Variants of a minibinder against a chagasin domain protein

The target is Proteinase inhibitor I42 chagasin domain-containing protein.

Target sequence: MDGERAVDLAAISTEFVKVTVVAKAGGQQVQLAIPPQFAFLLTDTSPVEDDWLVGEWLAPHGRILIGPNGGVTTLEAGEYRLWIKFLGGSETPVYRTGTITVY

Starting binder sequence: NPVQNPNVPIIVFAKDPKIKKALLKTMEKFMEENEKKFEKLEDLSEKEFEKKMQKFADELDKKLEKTVKKLAGKGEPPPFFFILASQPELSQ

The two are predicted to dock like this:
């Protein structure tokens, strides 16, 4: 657990996975217009285009609903690397935020 | 591209490669100077974590603005922006 926070999600639960996000430009806090995207990977490989799932903003969080009965997707048990992609015009930074264990 | 801090990743955007390089150096120094504060974030409640992230963003923004102004001299400082993002959490 060296610097990565672990999150445990029951496979039968439907819960938001969220990331706190602060964006600033020109000395002012800004709100990115396009929702963040998330990728959940069982391996250390980088996400590909089909891995990205569209989340939503609820300031100060980017979030995505995961689980059965209404989630954007359902995850089987496993340890997932969580990636986030921000879409800000011509730049689309991609970042690995941490690990989520689905049990 | 971001300077890695496992608790609070930071991503910097600038069009000019010289500006971006200088901003990344400023960001690296900021992270080194504040390493202990970043380590303490994981012990905070959600509300305190959000408050501290905003405070760090304000402090970093001031340092990045100073760097850009120094490089611009008397000219208009070029634009930049940055994002701070946390590790994941659950919410219901």
């Amino acid at each position: 657990m060296d610097g990565e926070r672990a999150v445990d999600l029951a496979a039968i639960s439907t819960e938001f996975v969220k990331v706190t996000v602060v964006a600033k430009a020109g000395g002012q806090q800004v709100q990115l217009a396009i929702p963040p995207q998330f990728a959940f990977l069982l391996t250390d490989t980088s996400p590909v285009e089909d891995d990205w799932l569209v989340g939503e903003w609820l300031a100060p969080h980017g979030r995505i609903l995961i689980g059965p009965n209404g989630g954007v997707t359902t995850l089987e048990a496993g340890e997932y690397r969580l990636w986030i992609k921000f879409l800000g015009g011509s730049e689309t930074p991609v970042y690995r935020t941490g690990t989520i264990t689905v049990y | 591209n971001p300077v890695q801090n496992p608790n609070v990743p930071i991503i910097v955007f600038a069009k000019d490669p010289k500006i971006k390089k200088a901003l990344l150096k400023t960001m690296e120094k900021f992270m080194e100077e504040n390493e202990k504060k970043f380590e303490k974030l994981e012990d905070l409640s959600e509300k305190e974590f959000e408050k501290k992230m905003q405070k760090f963003a304000d402090e970093l923004d001031k340092k990045l603005e100073k760097t850009v102004k120094k490089l611009a001299g008397k000219g208009e400082p070029p634009p930049f922006f940055f994002i701070l993002a946390s590790q994941p959490e659950l919410s219901q």

All structures and outcomes described here are computed predictions rather than measurements, and real binding may differ.

Q: What do the binder mutations Gln4→Trp and Asn5→Val do to binding?

A: Nothing notable; predicted binding holds steady. In this loop, Gln4 rests on the target's Tyr95 and Asn5 grazes it. Neither replacement keeps a steady contact, so those interactions appear dispensable. The starting design remains the incumbent, the best design so far, on which each new variant is built.

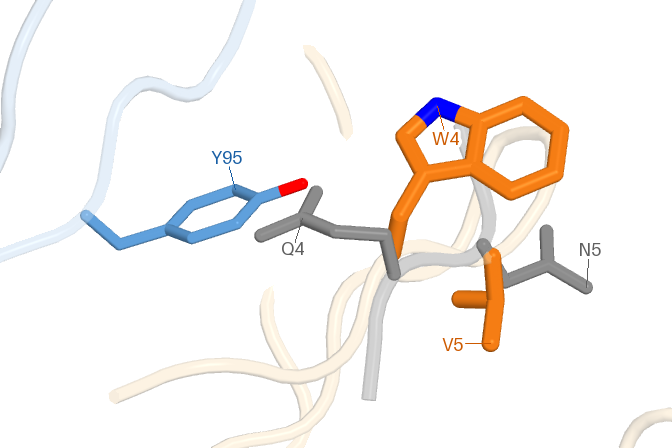
Gln4→Trp and Asn5→Val are shown near the target's Tyr95, with old side chains in gray, new ones in orange and the target in blue. In every panel, a dashed line is a polar contact in that particular model; the text follows the consensus of the predictions, so the two can differ.

Q: Does Phe82→Glu hurt binding?

A: Yes, it is predicted to hurt, and the incumbent stays. Phe82, in the binder's second strand, lies against the target's Lys24 and shares a backbone hydrogen bond with it. Glutamate may cover the lysine's hydrocarbon stem less well than an aromatic ring, but this variant cannot be placed reliably on the target, so the explanation is tentative.

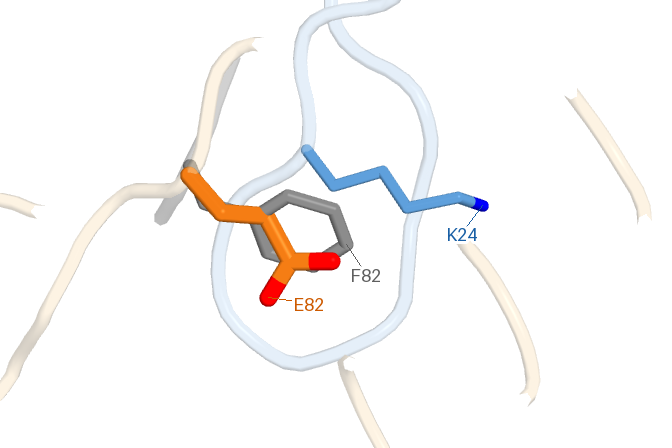
Phe82→Glu is shown beside the target's Lys24.

Q: In short, what is the expected effect of Phe81→Met?

A: It is expected to enhance binding. Phe81, also in the second strand, contacts the target's Ala25. Methionine keeps that contact and reaches the target's Leu32, suggesting that a flexible chain fits this hydrophobic patch better than a rigid ring. The binder's Glu89 also settles against the target's Arg5. This variant becomes the incumbent.

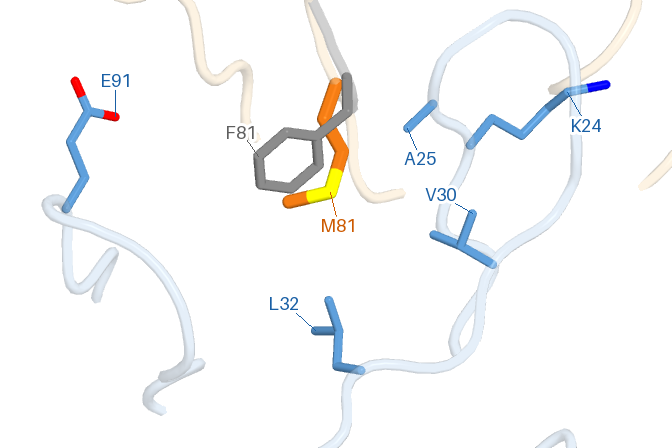
Phe81→Met is shown among the target's Lys24, Ala25, Val30, Leu32 and Glu91.

Q: Does Leu84→His make this a better or a worse binder?

A: A worse binder, by prediction, so Leu84 stays. Either residue in this strand position forms a backbone hydrogen bond with the target's Val22, and the variant even adds contact between the binder's Ala85 and the target's Phe86. The contacts do not explain the loss.

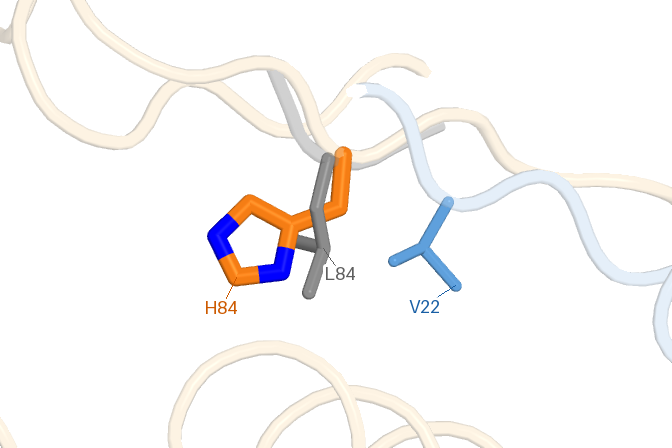
Leu84→His is shown next to the target's Val22.

Q: How does Ser86→Val rate as a modification?

A: Very harmful to predicted binding, and it is dropped. Ser86, in the loop after the second strand, pairs backbone to backbone with the target's Thr20, and its hydroxyl also bonds to that residue's backbone. Valine keeps the pairing but has no hydroxyl, and its branched shape may crowd the site. Elsewhere, the binder's Met53, Glu89 and Leu90 lose packing against the target's Thr20, Arg5 and Leu9, respectively.

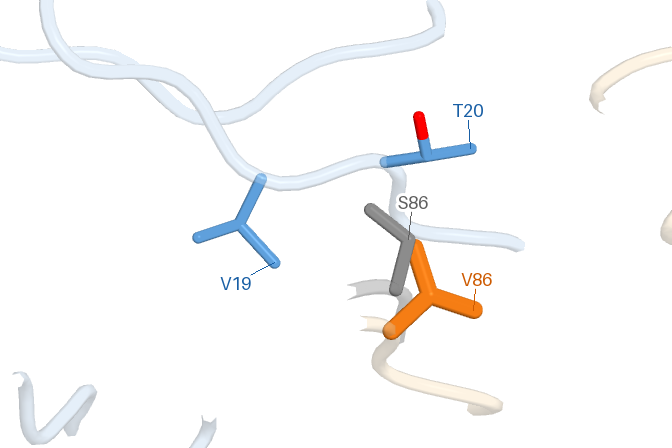
Ser86→Val is shown with the target's Val19 and Thr20.

Q: Consider Phe49→Leu with Glu89→Gln. Does the pair raise, lower or preserve binding?

A: It raises predicted binding, and both mutations join the incumbent. In the second helix, Leu49 only skims the target's Thr20, where phenylalanine sits more closely. In the third strand, Gln89 keeps the backbone bond to the target's Lys18 but gives up packing there, along with its contact and salt bridge to the target's Arg5. The binder's Glu42 takes over that bridge, and its Glu46 meets the target's His61. This rearrangement may underlie the gain, but neither mutation can be credited alone.

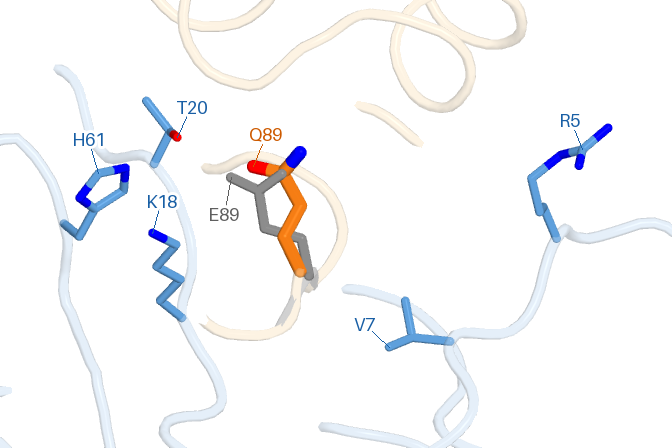
Glu89→Gln is shown with the target's Arg5, Val7, Lys18, Thr20 and His61.

Q: What does Pro9→Trp do to binding?

A: Little; modelled binding holds steady, and Pro9 is retained. This loop proline touches the target's Tyr95 and Thr97. Tryptophan keeps both, spreads onto the target's Arg96 and hydrogen-bonds to its backbone. The binder's Ala85 gains contact with the target's Phe86, while its Pro88 leaves the target's Gly98. The larger footprint brings no clear benefit.

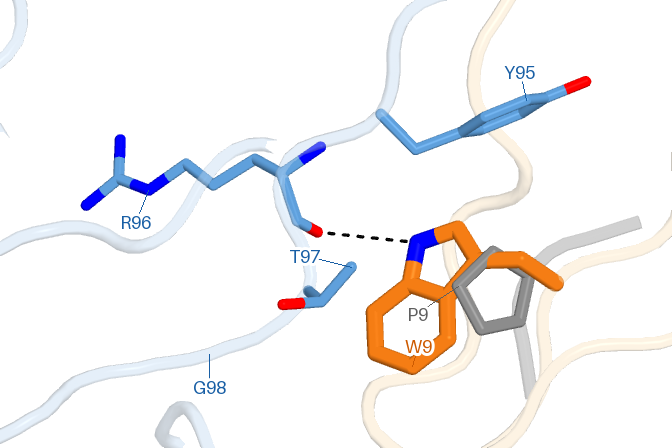
Pro9→Trp is shown alongside the target's Tyr95, Arg96, Thr97 and Gly98.

Q: Do Glu42→Trp and Ser86→Leu hurt binding?

A: Yes, predicted binding falls sharply, and neither is kept. Tryptophan in the first helix abandons Glu42's salt bridge, hydrogen bond and packing with the target's Arg5. Leu86, like valine, cannot make serine's side-chain bond to the target's Thr20. The binder's Asp61 also loses its bridge to the target's Lys24, although its Ile83 reaches the target's Ala23. The valine result makes position 86 a likely cause, but these mutations are not separated.

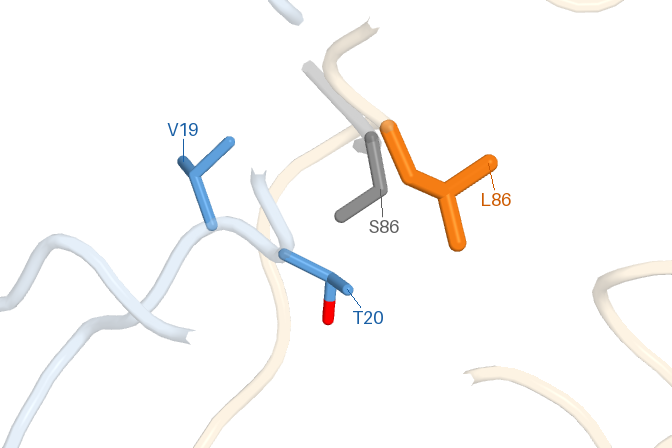
Ser86→Leu is shown with the target's Val19 and Thr20.

Q: Briefly, what effect is expected from Gln87→Asn?

A: Essentially none, and the incumbent stands. Both amides in this loop position only brush the target, around Lys18, Val19 and Thr97. The binder's Gln89 gains a hydrogen bond to the target's Thr20, while its Glu42 loses packing and a salt bridge with the target's Arg5. Either these changes offset each other or neither matters much.

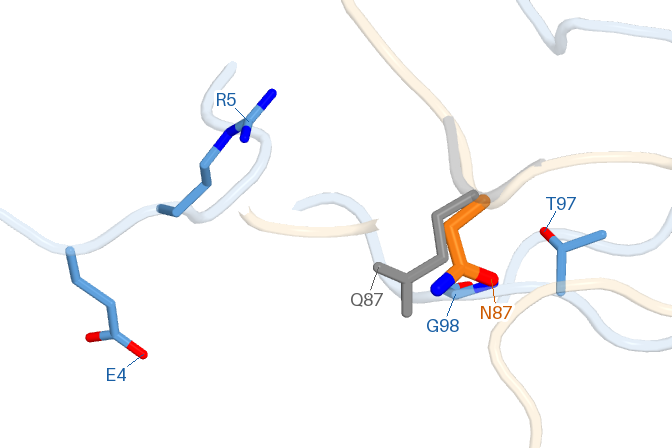
Gln87→Asn is shown near the target's Glu4, Arg5, Thr97 and Gly98.

Q: Do Ala85→Val and Gln87→Pro give a better or a worse binder?

A: A better binder, as modelled, and the new incumbent. Ala85, in the second strand, touches the target's Tyr95, whereas valine nestles against the target's Val19 and Phe86. Valine favors strands and offers more surface to these nonpolar neighbors. Pro87 makes only glancing contact, like glutamine, but may stiffen the loop. The binder's Gln89 also comes to rest on the target's Lys18. Either mutation, or both, could be responsible.

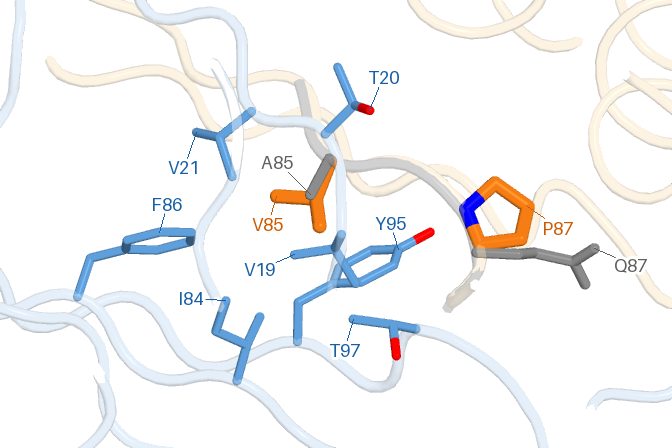
Ala85→Val and Gln87→Pro are shown with target residues including Val19, Phe86, Tyr95 and Thr97.

Q: How does Ile10→Met rate?

A: Most likely neutral for predicted binding, and it is not adopted. Ile10, in the first strand, has no lasting contact with the target, and methionine merely grazes the target's Tyr95. The longer chain seems to find little to hold.

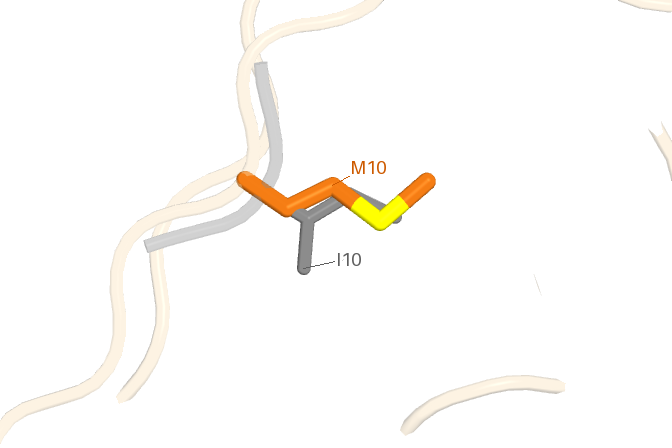
The binder's Ile10→Met is shown, with no target residue near enough to draw.

Q: Consider Asp43→Asn with Asp61→Glu. Is binding raised, lowered or preserved?

A: Preserved, in the prediction, so the incumbent is unchanged. In the first helix, position 43 goes from no steady contact to a faint one with the target's Gly3, Glu4 and Arg5. In the second, Glu61 keeps aspartate's packing and salt bridge with the target's Lys24, suggesting that either acid serves. The binder's Ile83 also picks up the target's Ala23.

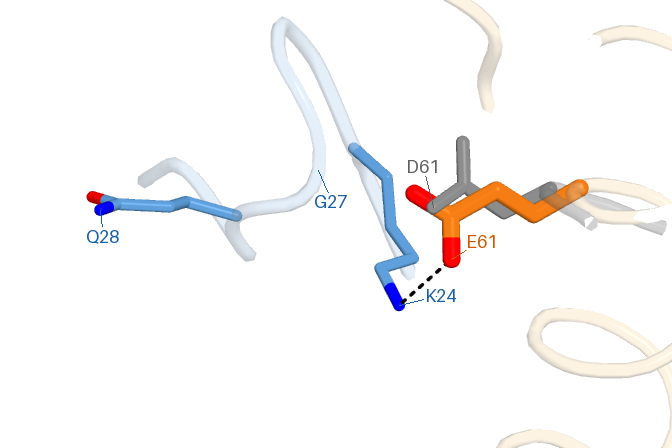
Asp61→Glu is shown beside the target's Lys24, Gly27 and Gln28.

Q: What does Asp58→Ser do to binding?

A: Nothing notable is predicted, and Asp58 stays. Serine gives up a salt bridge from the second helix to the target's Lys24, perhaps cheaply because the binder's Asp61 also pairs with that lysine. The binder's Glu46 trades packing on the target's Lys18 for a hydrogen bond to the target's His61, and the binder's Gln54 meets the target's Val22, which may compensate.

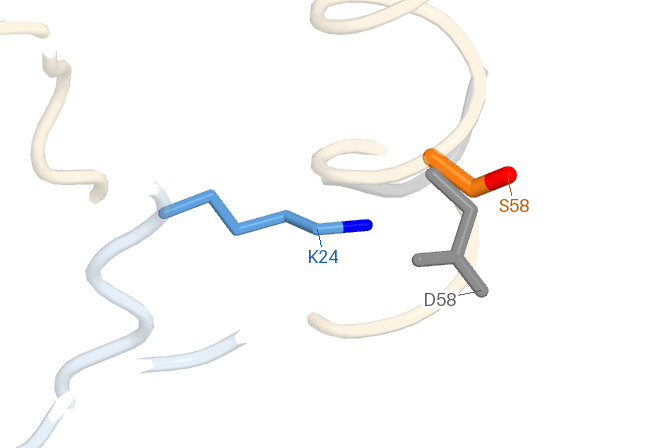
Asp58→Ser is shown with the target's Lys24.

Q: Does Asp43→Tyr hurt binding?

A: No, computed binding is essentially unchanged, and the incumbent holds. Aspartate has no steady partner on the target, and the much larger ring only skims the target's Glu4, so this helix position seems peripheral. The binder's Val85 gains contact with the target's Ile84, while its Met81 slips off the target's Leu32.

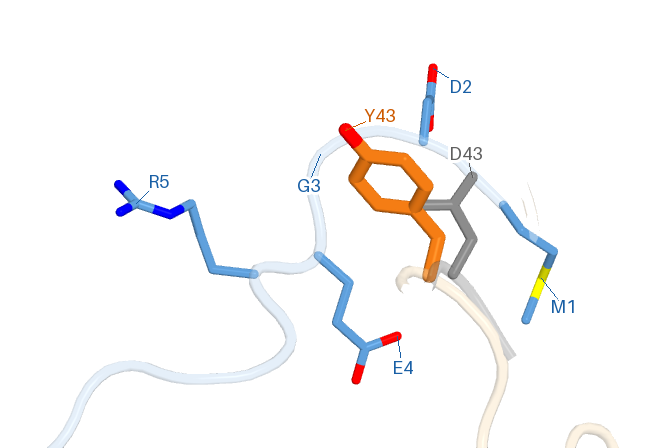
Asp43→Tyr is shown near the target's Met1 through Arg5.

Q: What is the expected effect of Ser86→Ala?

A: It is expected to diminish binding, so serine stays. Alanine keeps the backbone pairing and packing with the target's Thr20 but lacks the hydroxyl's bond. Elsewhere, the binder's Gln54 loses its hydrogen bond to the target's Gln29, and its Glu46 gains one to the target's His61. Since even a small replacement does worse, the hydroxyl probably matters in itself, and bulk may explain the steeper falls in the valine and leucine variants.

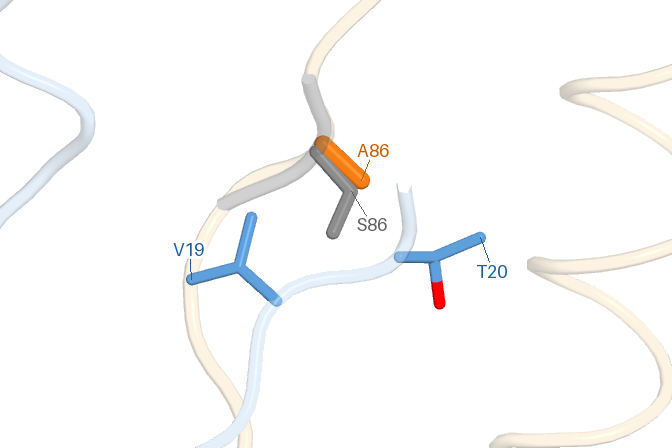
Ser86→Ala is shown with the target's Val19 and Thr20.

Q: Do Pro9→Ala and Lys37→Glu make the binder better or worse?

A: Neither; predicted binding stays comparable, and the pair is left out. Alanine touches the target's Tyr95 as proline does, and position 37 in the first helix has no steady target contact with either charge. Taken with the tryptophan variant, this suggests that position 9 tolerates very different sizes.

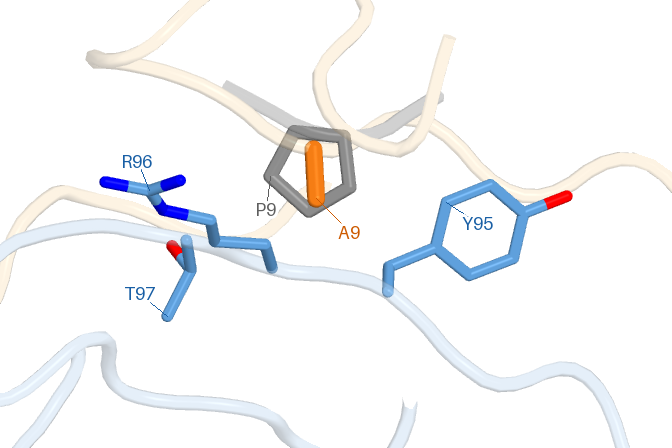
Pro9→Ala is shown beside the target's Tyr95, Arg96 and Thr97.

Q: How does Ile10→Val rate as a modification?

A: Neutral, according to the prediction, and Ile10 remains. Isoleucine makes no steady target contact, and valine, like methionine, only brushes the target's Tyr95. This strand position appears to contribute little directly.

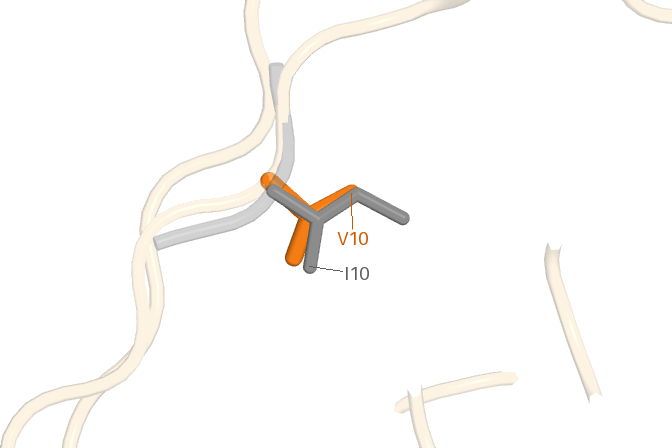
The binder's Ile10→Val is shown, with no target residue close enough to include.

The best design overall carries Phe49→Leu, Phe81→Met, Ala85→Val, Gln87→Pro and Glu89→Gln. It is predicted to bind far better than the start, and its interface is modelled with confidence.

Final binder sequence: NPVQNPNVPIIVFAKDPKIKKALLKTMEKFMEENEKKFEKLEDLSEKELEKKMQKFADELDKKLEKTVKKLAGKGEPPPFMFILVSPPQLSQ

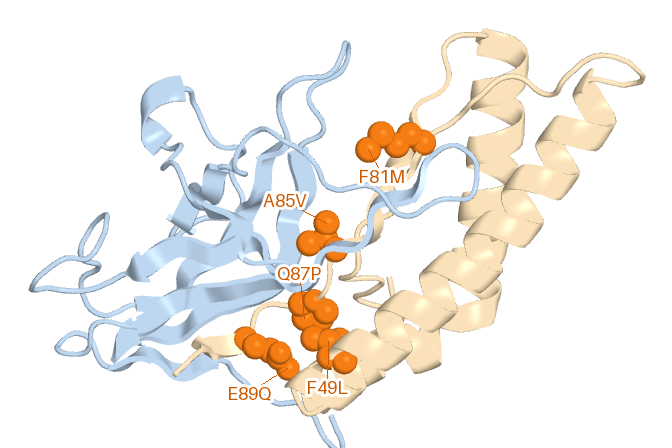
The final complex is shown with the target in pale blue, the binder in pale orange and the side chains that differ from the start as orange spheres.

The predictions favor a binder that pairs its backbone with the target's, through binder residues Phe82, Leu84, Ser86, Gln89 and Ser91 opposite the target's Lys24, Val22, Thr20, Lys18 and Phe16. Nonpolar side chains accompany this seam: flexible Met81 on the target's Ala25 and Leu32, Ile83 and Val85 on the target's Phe86, Pro88 by the target's Leu82 and Ile100, and Leu90 by the target's Val7, Leu9 and Val17. The binder's Ile11 and Phe13 cover the target's Pro93, while acids at binder positions 46, 58 and 61 meet the target's Lys18 and Lys24. Several of these positions are never varied, and among the adopted mutations only Met81 is tested alone; Leu49 helps in combination with Gln89, and Val85 with Pro87.

The clearest predicted preference is for small, hydrogen-bonding serine at binder position 86. The predictions argue against nonpolar replacements there, especially bulky ones, and against glutamate at 82 or histidine at 84. They offer little reward for the changes tried at binder positions 4, 5, 9, 10, 37 and 43, even when a larger side chain touches more of the target.